# Antibody Fv variants against a bacterial calcium-binding protein

The target was a bacterial calcium-binding protein: MSSEIEDRISMEIIVDCYEPEEVAMGWYYYLESKLNFPFIAASTVGKSELTIIGLADEEDCLSHMYVLVDLNGDDEFLFPLENIAPINATAEESQAIADWKYWVFKLGGL

The starting Fv, with each chain numbered sequentially: VH: QITLKESGPTLVKPTQTLTLTCSFSGFSGSVEVMSVGWIRQPPGKALEWLALISMLGNEYHTTSLKTRLTISKDTSKNQVVLTMTNMDPVDTATYYCARLLHSAGSGDVMFGIWGQGTTVTVSS VL: ELVLTQPPSVSAAPGQKVTISCSGSSSDFGDYYISWYQQLPGTAPKLLIYDNNRRFSGIPDRFSGSKSGTSATLGITGLQTGDEADYYCGTMDKSLKTYVFGGGTELTVL

Here is the predicted structure of the unmutated complex.
């Protein structure tokens, strides 16, 4: 009883992963390939509108996926990917974020 | 749809080093991020897992053959390479390469895509 | 080190059902997930079942898998002469980070 998302995770996203660090890198490469930066998103844990300017560096994503949020052009900070909802994402970008949310909320995350 | 193919010598003399390659078609990415295992099967015998090179390049080997096996990626040729030293007639087998899969549901791994195999005879 | 044990052979008539067992040598075998492979004469193995009971893509539903705390089972219904093959169970020994196959079971369709 697998879902379409679960099959995509197994067959595309983490297909070649043997160690936990590799599972994290499988996710990182998949998200990097699907997301186009910058984009606007809503925070799902607050009420803020966020400007997402990238994924965090690989070394910051070994145990979880983070995006970089820009604040008024002056500062940036790491924010959990599952806590954003893109406002005008393509279908492909929306699917990639939905895949990550499924992994975190339904399968327990990294 | 990815396809794997093994290549190498069909005949090797005792004590020589065997080198086998695994090539890929129908794959637009790099072997650098693939995990590939090698499995052998002596005539009429069971499958025996030999080695794996993981997505990040870590090597894993069956305990009994660890000192004889090396597995590596040749990114310039987009191939995975198995080297086995000091060949003996008991090493006569069909050698397969196979791509690793990882189940999101269980966290288990398995070999989902196999090459056709290449037969190596070790004889004087 | 984990050892997987299978009967050396099984047989059944066309149209019948057969089961093939796989048992593990360790006391925590109940925590393992088992894959099943089919090897037709003169061909490479192919994946049939993973996660104890999930069919791989393209595998007909007359192939099924199950697992109890002591044993995993591959079931084949509606036997055909084309099902004559060797069948292997397999899993990763997580403590050694090595992969293990069972000794194989030769299925004869009489």
């Amino acid at each position: 009883m697998s879902s379409e998302i679960e099959d995509r995770i197994s067959m595309e996203i983490i297909v070649d992963c043997y160690e936990p660090e590799e599972v994290a890198m499988g996710w990182y490469y998949y998200l990097e390939s699907k997301l186009n930066f910058p984009f606007i998103a809503a925070s799902t844990v607050g009420k803020s509108e966020l400007t997402i300017i990238g994924l965090a560096d690989e070394e910051d994503c070994l145990s979880h996926m983070y995006v970089l949020v820009d604040l008024n052009g002056d500062d940036e900070f790491l924010f959990p990917l599952e806590n954003i909802a893109p406002i005008n994402a393509t279908a492909e970008e929306s699917q990639a974020i939905a895949d990550w949310k499924y992994w975190v909320f339904k399968l327990g995350g990294l | 749809q990815i396809t794997l193919k093994e290549s190498g010598p069909t005949l090797v003399k005792p004590t020589q080093t065997l080198t086998l390659t695994c090539s890929f078609s129908g794959f637009s990415g790099s072997v650098e991020v693939m995990s590939v295992g090698w499995i052998r099967q002596p005539p009429g015998k069971a499958l025996e897992w030999l080695a794996l090179i993981s997505m990040l390049g870590n090597e894993y080997h069956t305990t009994s053959l660890k000192t004889r096996l090396t597995i590596s990626k040749d990114t310039s040729k987009n191939q995975v390479v198995l080297t086995m030293t000091n060949m003996d007639p008991v090493d006569t087998a069909t050698y397969y390469c196979a791509r690793l899969l990882h189940s999101a549901g269980s966290g288990d791994v398995m070999f989902g895509i196999w090459g056709q195999g290449t037969t190596v005879t070790v004889s004087s | 080190e984990l050892v997987l044990t299978q009967p050396p052979s099984v047989s059944a008539a066309p149209g019948q059902k057969v089961t093939i067992s796989c048992s593990g040598s360790s006391s925590d075998f109940g925590d393992y997930y088992i894959s099943w492979y089919q090897q037709l004469p003169g061909t490479a193995p192919k994946l049939l079942i993973y996660d104890n009971n999930r069919r791989f893509s393209g595998i007909p539903d007359r192939f099924s898998g199950s697992k109890s705390g002591t044993s995993a089972t591959l079931g084949i219904t509606g036997l055909q002469t084309g099902d004559e093959a060797d069948y292997y169970c397999g899993t990763m020994d997580k403590s050694l980070k090595t992969y293990v196959f069972g000794g194989g079971t030769e299925l004869t369709v009489l």

Every structure and binding effect described here was predicted by computation, not measured.

## CDR-H2 and the light-chain contacts

Step 1 made heavy-chain L56Y in CDR-H2, where leucine lay against target E21 and E22 and hydrogen-bonded to E22 through its backbone. Introducing tyrosine was predicted to lower binding, so the starting design remained the incumbent. The variant could not be placed reliably on the target; the larger ring may have fitted poorly beside the glutamates.

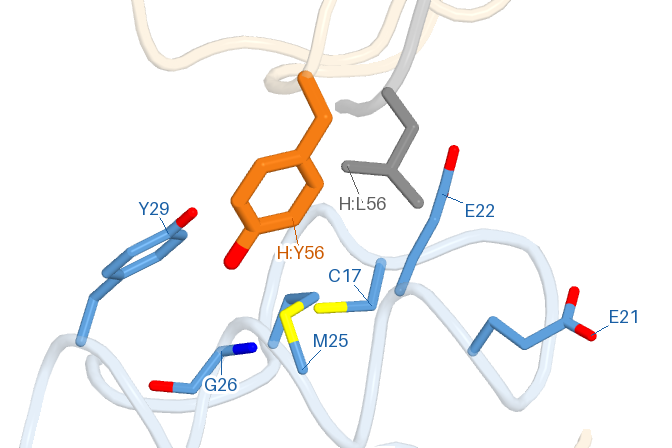
Heavy-chain L56Y, with the old side chain in gray, the new one in orange and target residues, including E21, E22 and M25, in blue. These views use one predicted model apiece and draw its polar contacts as dashes; only those that persist from model to model count as bonds in the text.

Step 2 tried heavy-chain L52Y, replacing a CDR-H2 leucine that rested on target Y18. If this change was made, binding was expected to be poorer, and it was dropped. No dependable bound structure emerged, though crowding around Y18 was a plausible cause.

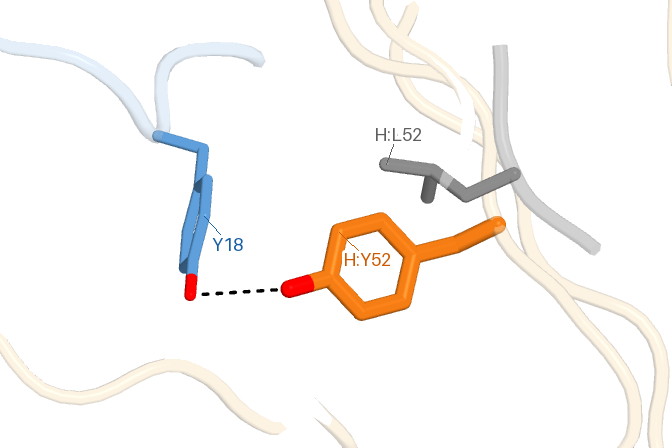
Heavy-chain L52Y beside target Y18.

Step 3 made light-chain R54K in CDR-L2, where arginine touched target S2 and formed a salt bridge with E6. Under this change, predicted affinity held about steady, and the incumbent stayed. Lysine kept the positive charge but only grazed those residues, suggesting that the arginine's close contacts contributed little.

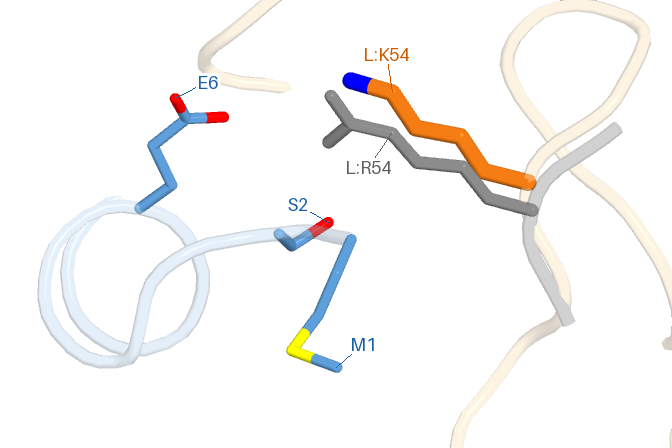
Light-chain R54K with target M1, S2 and E6.

Step 4 brought heavy-chain S54Y to CDR-H2, replacing a serine that hydrogen-bonded to target E22. Computed binding strength seemed far lower than for the incumbent, so serine was retained. The variant had no convincing placement, perhaps because a site suited to a small hydroxyl-bearing side chain could not accommodate an aromatic ring.

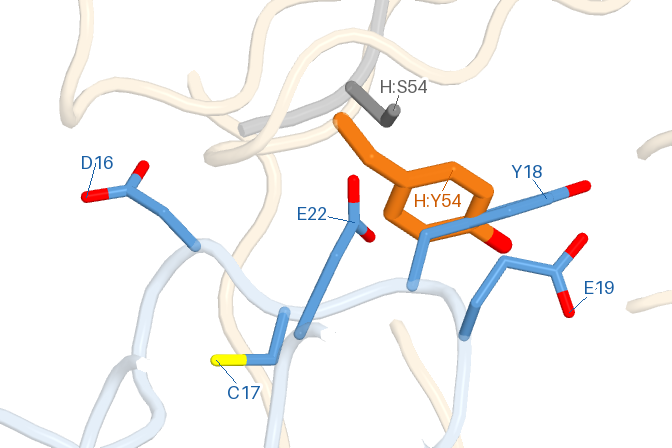
Heavy-chain S54Y laid onto the earlier design's pose, with target D16 through E19 and E22.

Step 5 made light-chain T98N in CDR-L3, where threonine only brushed target Y18. With asparagine, the binder's modelled hold was essentially unchanged, and the change was not adopted. The new residue was just as peripheral, which probably explained the tolerance, although light-chain R54 and K97 stopped packing against target S2 and E19, respectively.

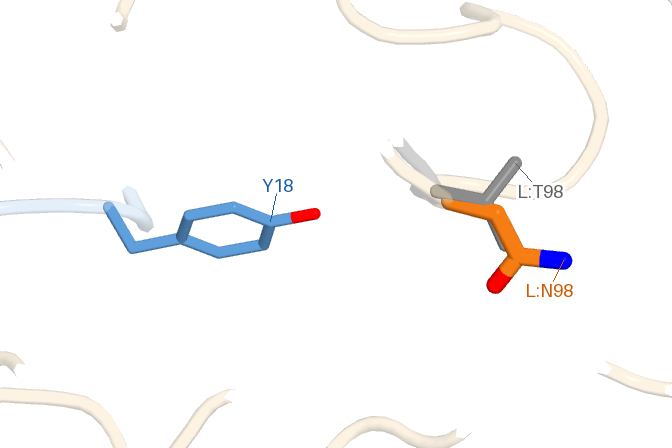
Light-chain T98N near target Y18.

## CDR-H3 and CDR-H1

Step 6 introduced heavy-chain H102P in CDR-H3. The histidine lay against target I14, shared a backbone-to-backbone hydrogen bond with V15 and bonded to the backbone of C17. Bearing proline, the binder was predicted to bind far less strongly and was set aside. Its bound arrangement was uncertain, but proline lacks both a backbone NH and a polar side chain, so it probably could not sustain this bonding.

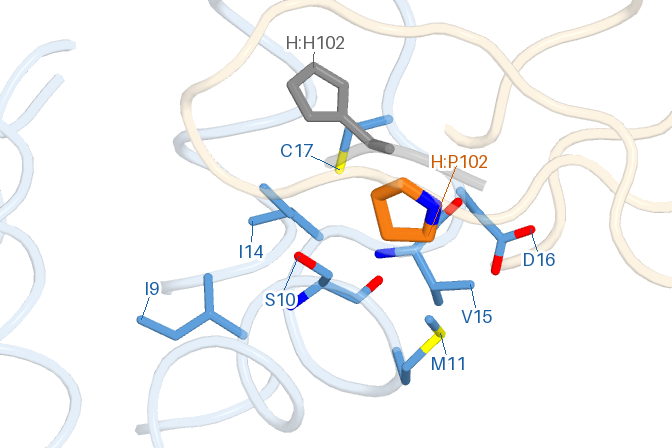
Heavy-chain H102P laid onto the earlier design's pose, with target residues including I14, V15 and C17.

Step 7 made heavy-chain V33R in CDR-H1, where valine sat against target Y29. Introducing arginine raised predicted binding, and this variant became the incumbent. The Y29 contact persisted and heavy-chain L100 gained packing with target D16, while heavy-chain L101 lost its packing, and H102 its backbone bond, with target V15. Positive charge may have suited this acidic target, although the arginine showed no salt bridge here.

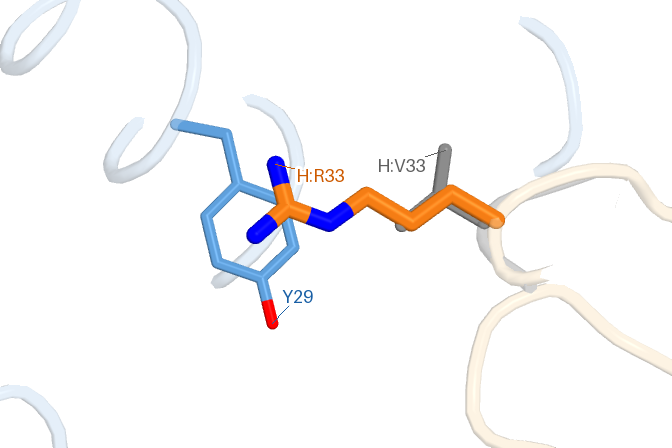
Heavy-chain V33R beside target Y29.

Step 8 tested heavy-chain R33E, replacing the arginine that now leaned on target Y29. If glutamate took its place, binding was expected to be far poorer, so arginine stayed. Glutamate left Y29 and scarcely reached target D16; heavy-chain M55 also lost its backbone bond to target E22, and heavy-chain L100 its packing with D16. Repulsion from the acidic surface would fit the order of arginine, then valine, then glutamate.

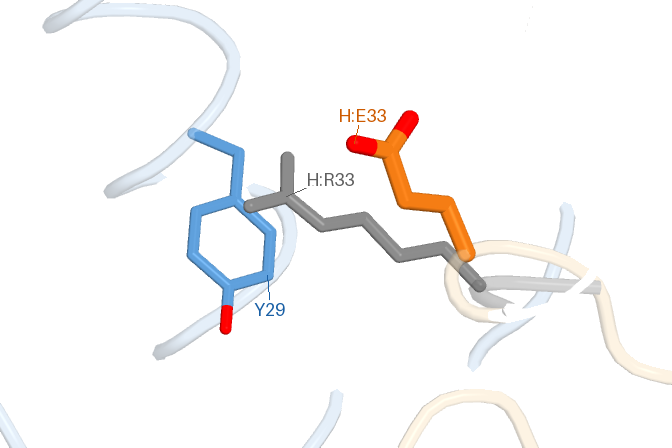
Heavy-chain R33E beside target Y29.

Step 9 repeated heavy-chain H102P on the updated incumbent, whose histidine still met target I14 and the C17 backbone but no longer bonded to V15. Under this change, computed affinity went down sharply, and histidine was kept. Again there was no trustworthy placement. The V15 bond alone therefore seemed insufficient to explain the penalty; lost side-chain contacts or a distorted loop could account for both results.

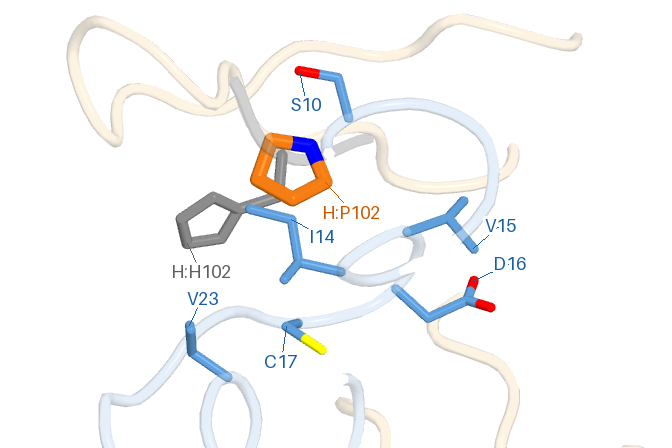
Heavy-chain H102P among target residues including S10, I14 and C17.

## CDR-H2 and the CDR3 loops

Step 10 made heavy-chain G57S in CDR-H2, where glycine had only marginal contact with target E22. Predicted binding strength seemed higher than for the incumbent, and the change was carried forward. Serine made no consistent contact with the target, so contacts did not explain the gain. Replacing a flexible glycine may have steadied the loop.

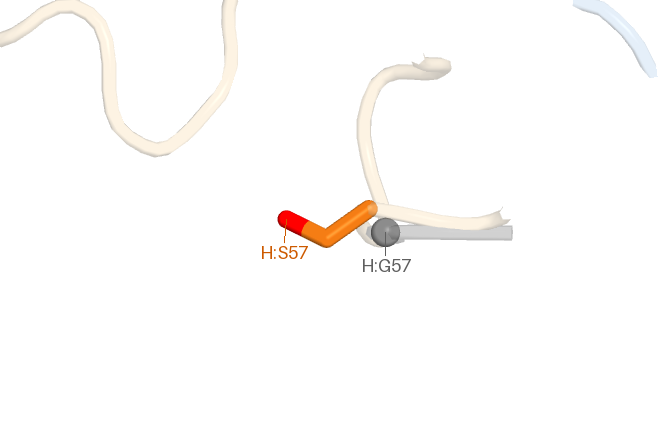
Heavy-chain G57S, with no target residue close enough to be drawn.

Step 11 tried heavy-chain M55H in the same loop. Methionine nestled among target D16, C17, E22, M25 and G26, with its backbone bonded to E22. With histidine, the modelled hold loosened, and the incumbent stood. Histidine kept most of the packing, exchanged G26 for Y29 and formed a backbone bond with D16, while heavy-chain N58 gained a hydrogen bond to target E22 and heavy-chain L56 lost its own. A rigid, polar ring probably filled this site less well than flexible, nonpolar methionine.

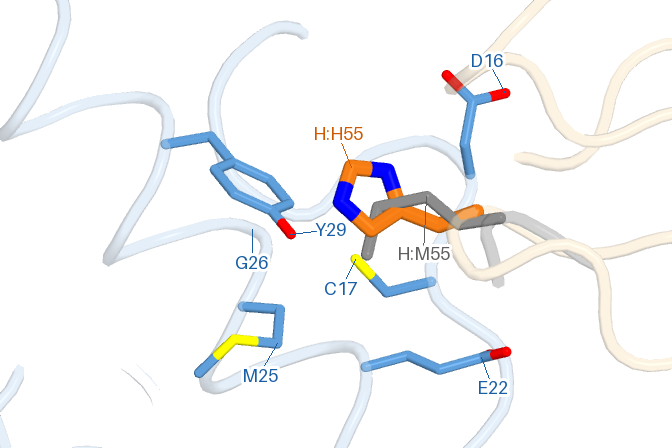
Heavy-chain M55H with target D16, C17, E22, M25, G26 and Y29.

Step 12 paired heavy-chain G105V in CDR-H3 with light-chain M92E in CDR-L3. The glycine had hardly reached target E6, and the methionine had rested on target Y18. Bearing both changes, the binder was predicted to bind more strongly and became the incumbent. Valine packed against E6, and glutamate kept the Y18 packing while adding a hydrogen bond to it. Light-chain K97 traded its backbone bond to Y18 for packing there and ceased packing against target E19. The added surface or the new bond could have helped, but neither change was tested alone.

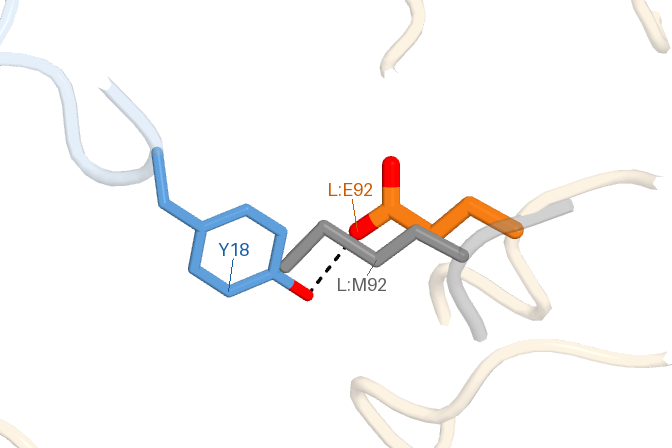
Light-chain M92E beside target Y18.

Step 13 returned to heavy-chain M55H, with methionine now contacting target D16, C17, E22, M25 and Y29 and still bonded to E22. Introducing histidine lowered predicted binding greatly, and it was rejected. Its packing shrank to C17, E22 and Y29. Heavy-chain N58 again bonded to target E22, but heavy-chain L100 lost both packing and a backbone bond with target D16. This retreat from D16 may have made the penalty larger than in step 11.

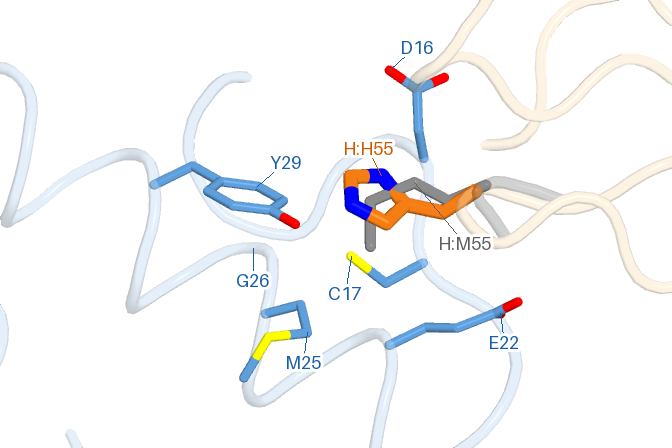
Heavy-chain M55H amid target residues including D16, E22, M25 and Y29.

Step 14 put heavy-chain M55N at that same methionine, between target D16, C17, E22, M25 and Y29. If asparagine was used, binding was expected to be much poorer, so methionine remained. Asparagine bonded to the backbones of D16 and E22 but gave up M25 and Y29. Heavy-chain S35, L56 and Y60 lost hydrogen bonds, while heavy-chain S54 and L56 gained packing and heavy-chain R33 formed a salt bridge with target E32. As with histidine, new polar contacts apparently could not replace methionine's nonpolar fit.

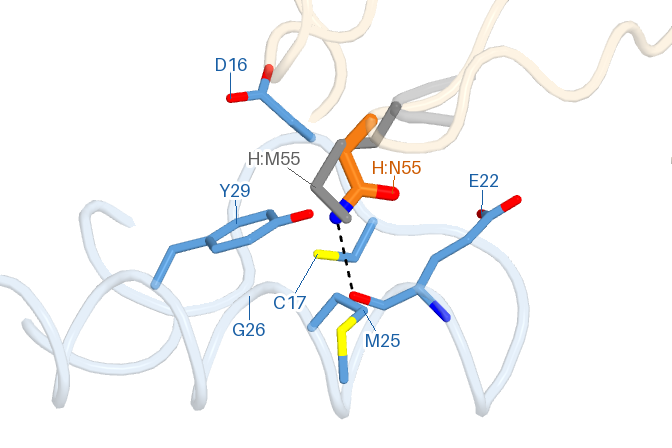
Heavy-chain M55N with target D16, C17, E22, M25, G26 and Y29.

Step 15 combined heavy-chain L100V in CDR-H3 with light-chain F56Y in CDR-L2. Leucine lay against target D16 and Y18 and shared a backbone bond with D16; phenylalanine touched target M11. With both changes, the computed hold loosened markedly, and neither was kept. Tyrosine preserved the M11 contact, whereas valine merely skimmed target V15. Heavy-chain H102 gained packing with V15, and heavy-chain S35 lost its bond to the D16 backbone. The shorter, beta-branched valine looked the likelier cause, but no variant isolated it.

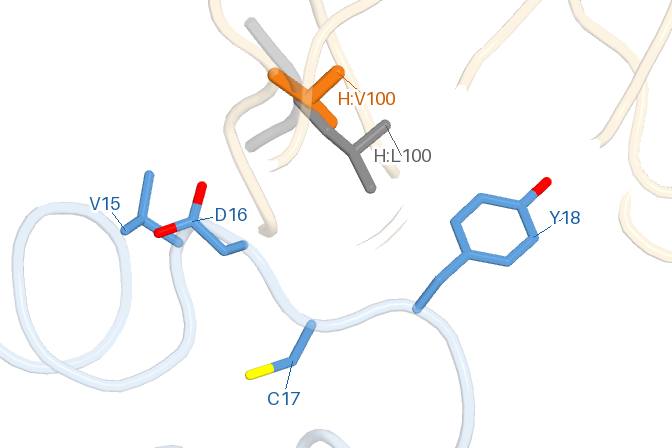
Heavy-chain L100V with target V15, D16, C17 and Y18.

## The interface as a whole

The best design carried heavy-chain V33R, G57S and G105V with light-chain M92E, and its predicted binding was far better than that of the start.

Its sequence was: VH: QITLKESGPTLVKPTQTLTLTCSFSGFSGSVERMSVGWIRQPPGKALEWLALISMLSNEYHTTSLKTRLTISKDTSKNQVVLTMTNMDPVDTATYYCARLLHSAVSGDVMFGIWGQGTTVTVSS VL: ELVLTQPPSVSAAPGQKVTISCSGSSSDFGDYYISWYQQLPGTAPKLLIYDNNRRFSGIPDRFSGSKSGTSATLGITGLQTGDEADYYCGTEDKSLKTYVFGGGTELTVL

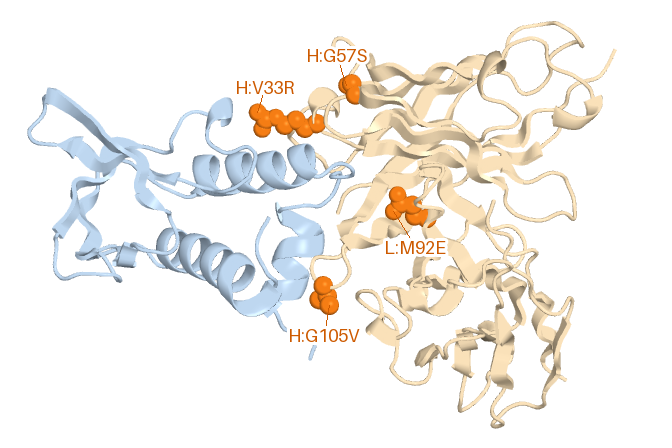
The whole final complex, with the target in pale blue, the binder in pale orange and side chains that differ from the start as orange spheres.

The predictions favored a binder that gripped the target's I14 to E19 loop and the helix after it, mostly through the heavy chain. Heavy-chain S35, R99 and L100 held target D16, the arginine by a salt bridge. Nonpolar heavy-chain L52, L100 and V109 and aromatic Y60 surrounded target Y18, while light-chain K97 paired with target E19.

On the heavy chain, the preferred choices were a positive charge at 33, leucines at 52 and 56, small serines at 54 and 57, flexible nonpolar methionine at 55 and hydrogen-bonding histidine at 102. Heavy-chain V105 and light-chain E92 were supported only as a pair, and light-chain 54 and 98 tolerated conservative changes. The predictions argued against heavy-chain tyrosine at 52, 54 or 56, an acid at 33, polar replacements at 55 and proline at 102, as well as heavy-chain L100V combined with light-chain F56Y.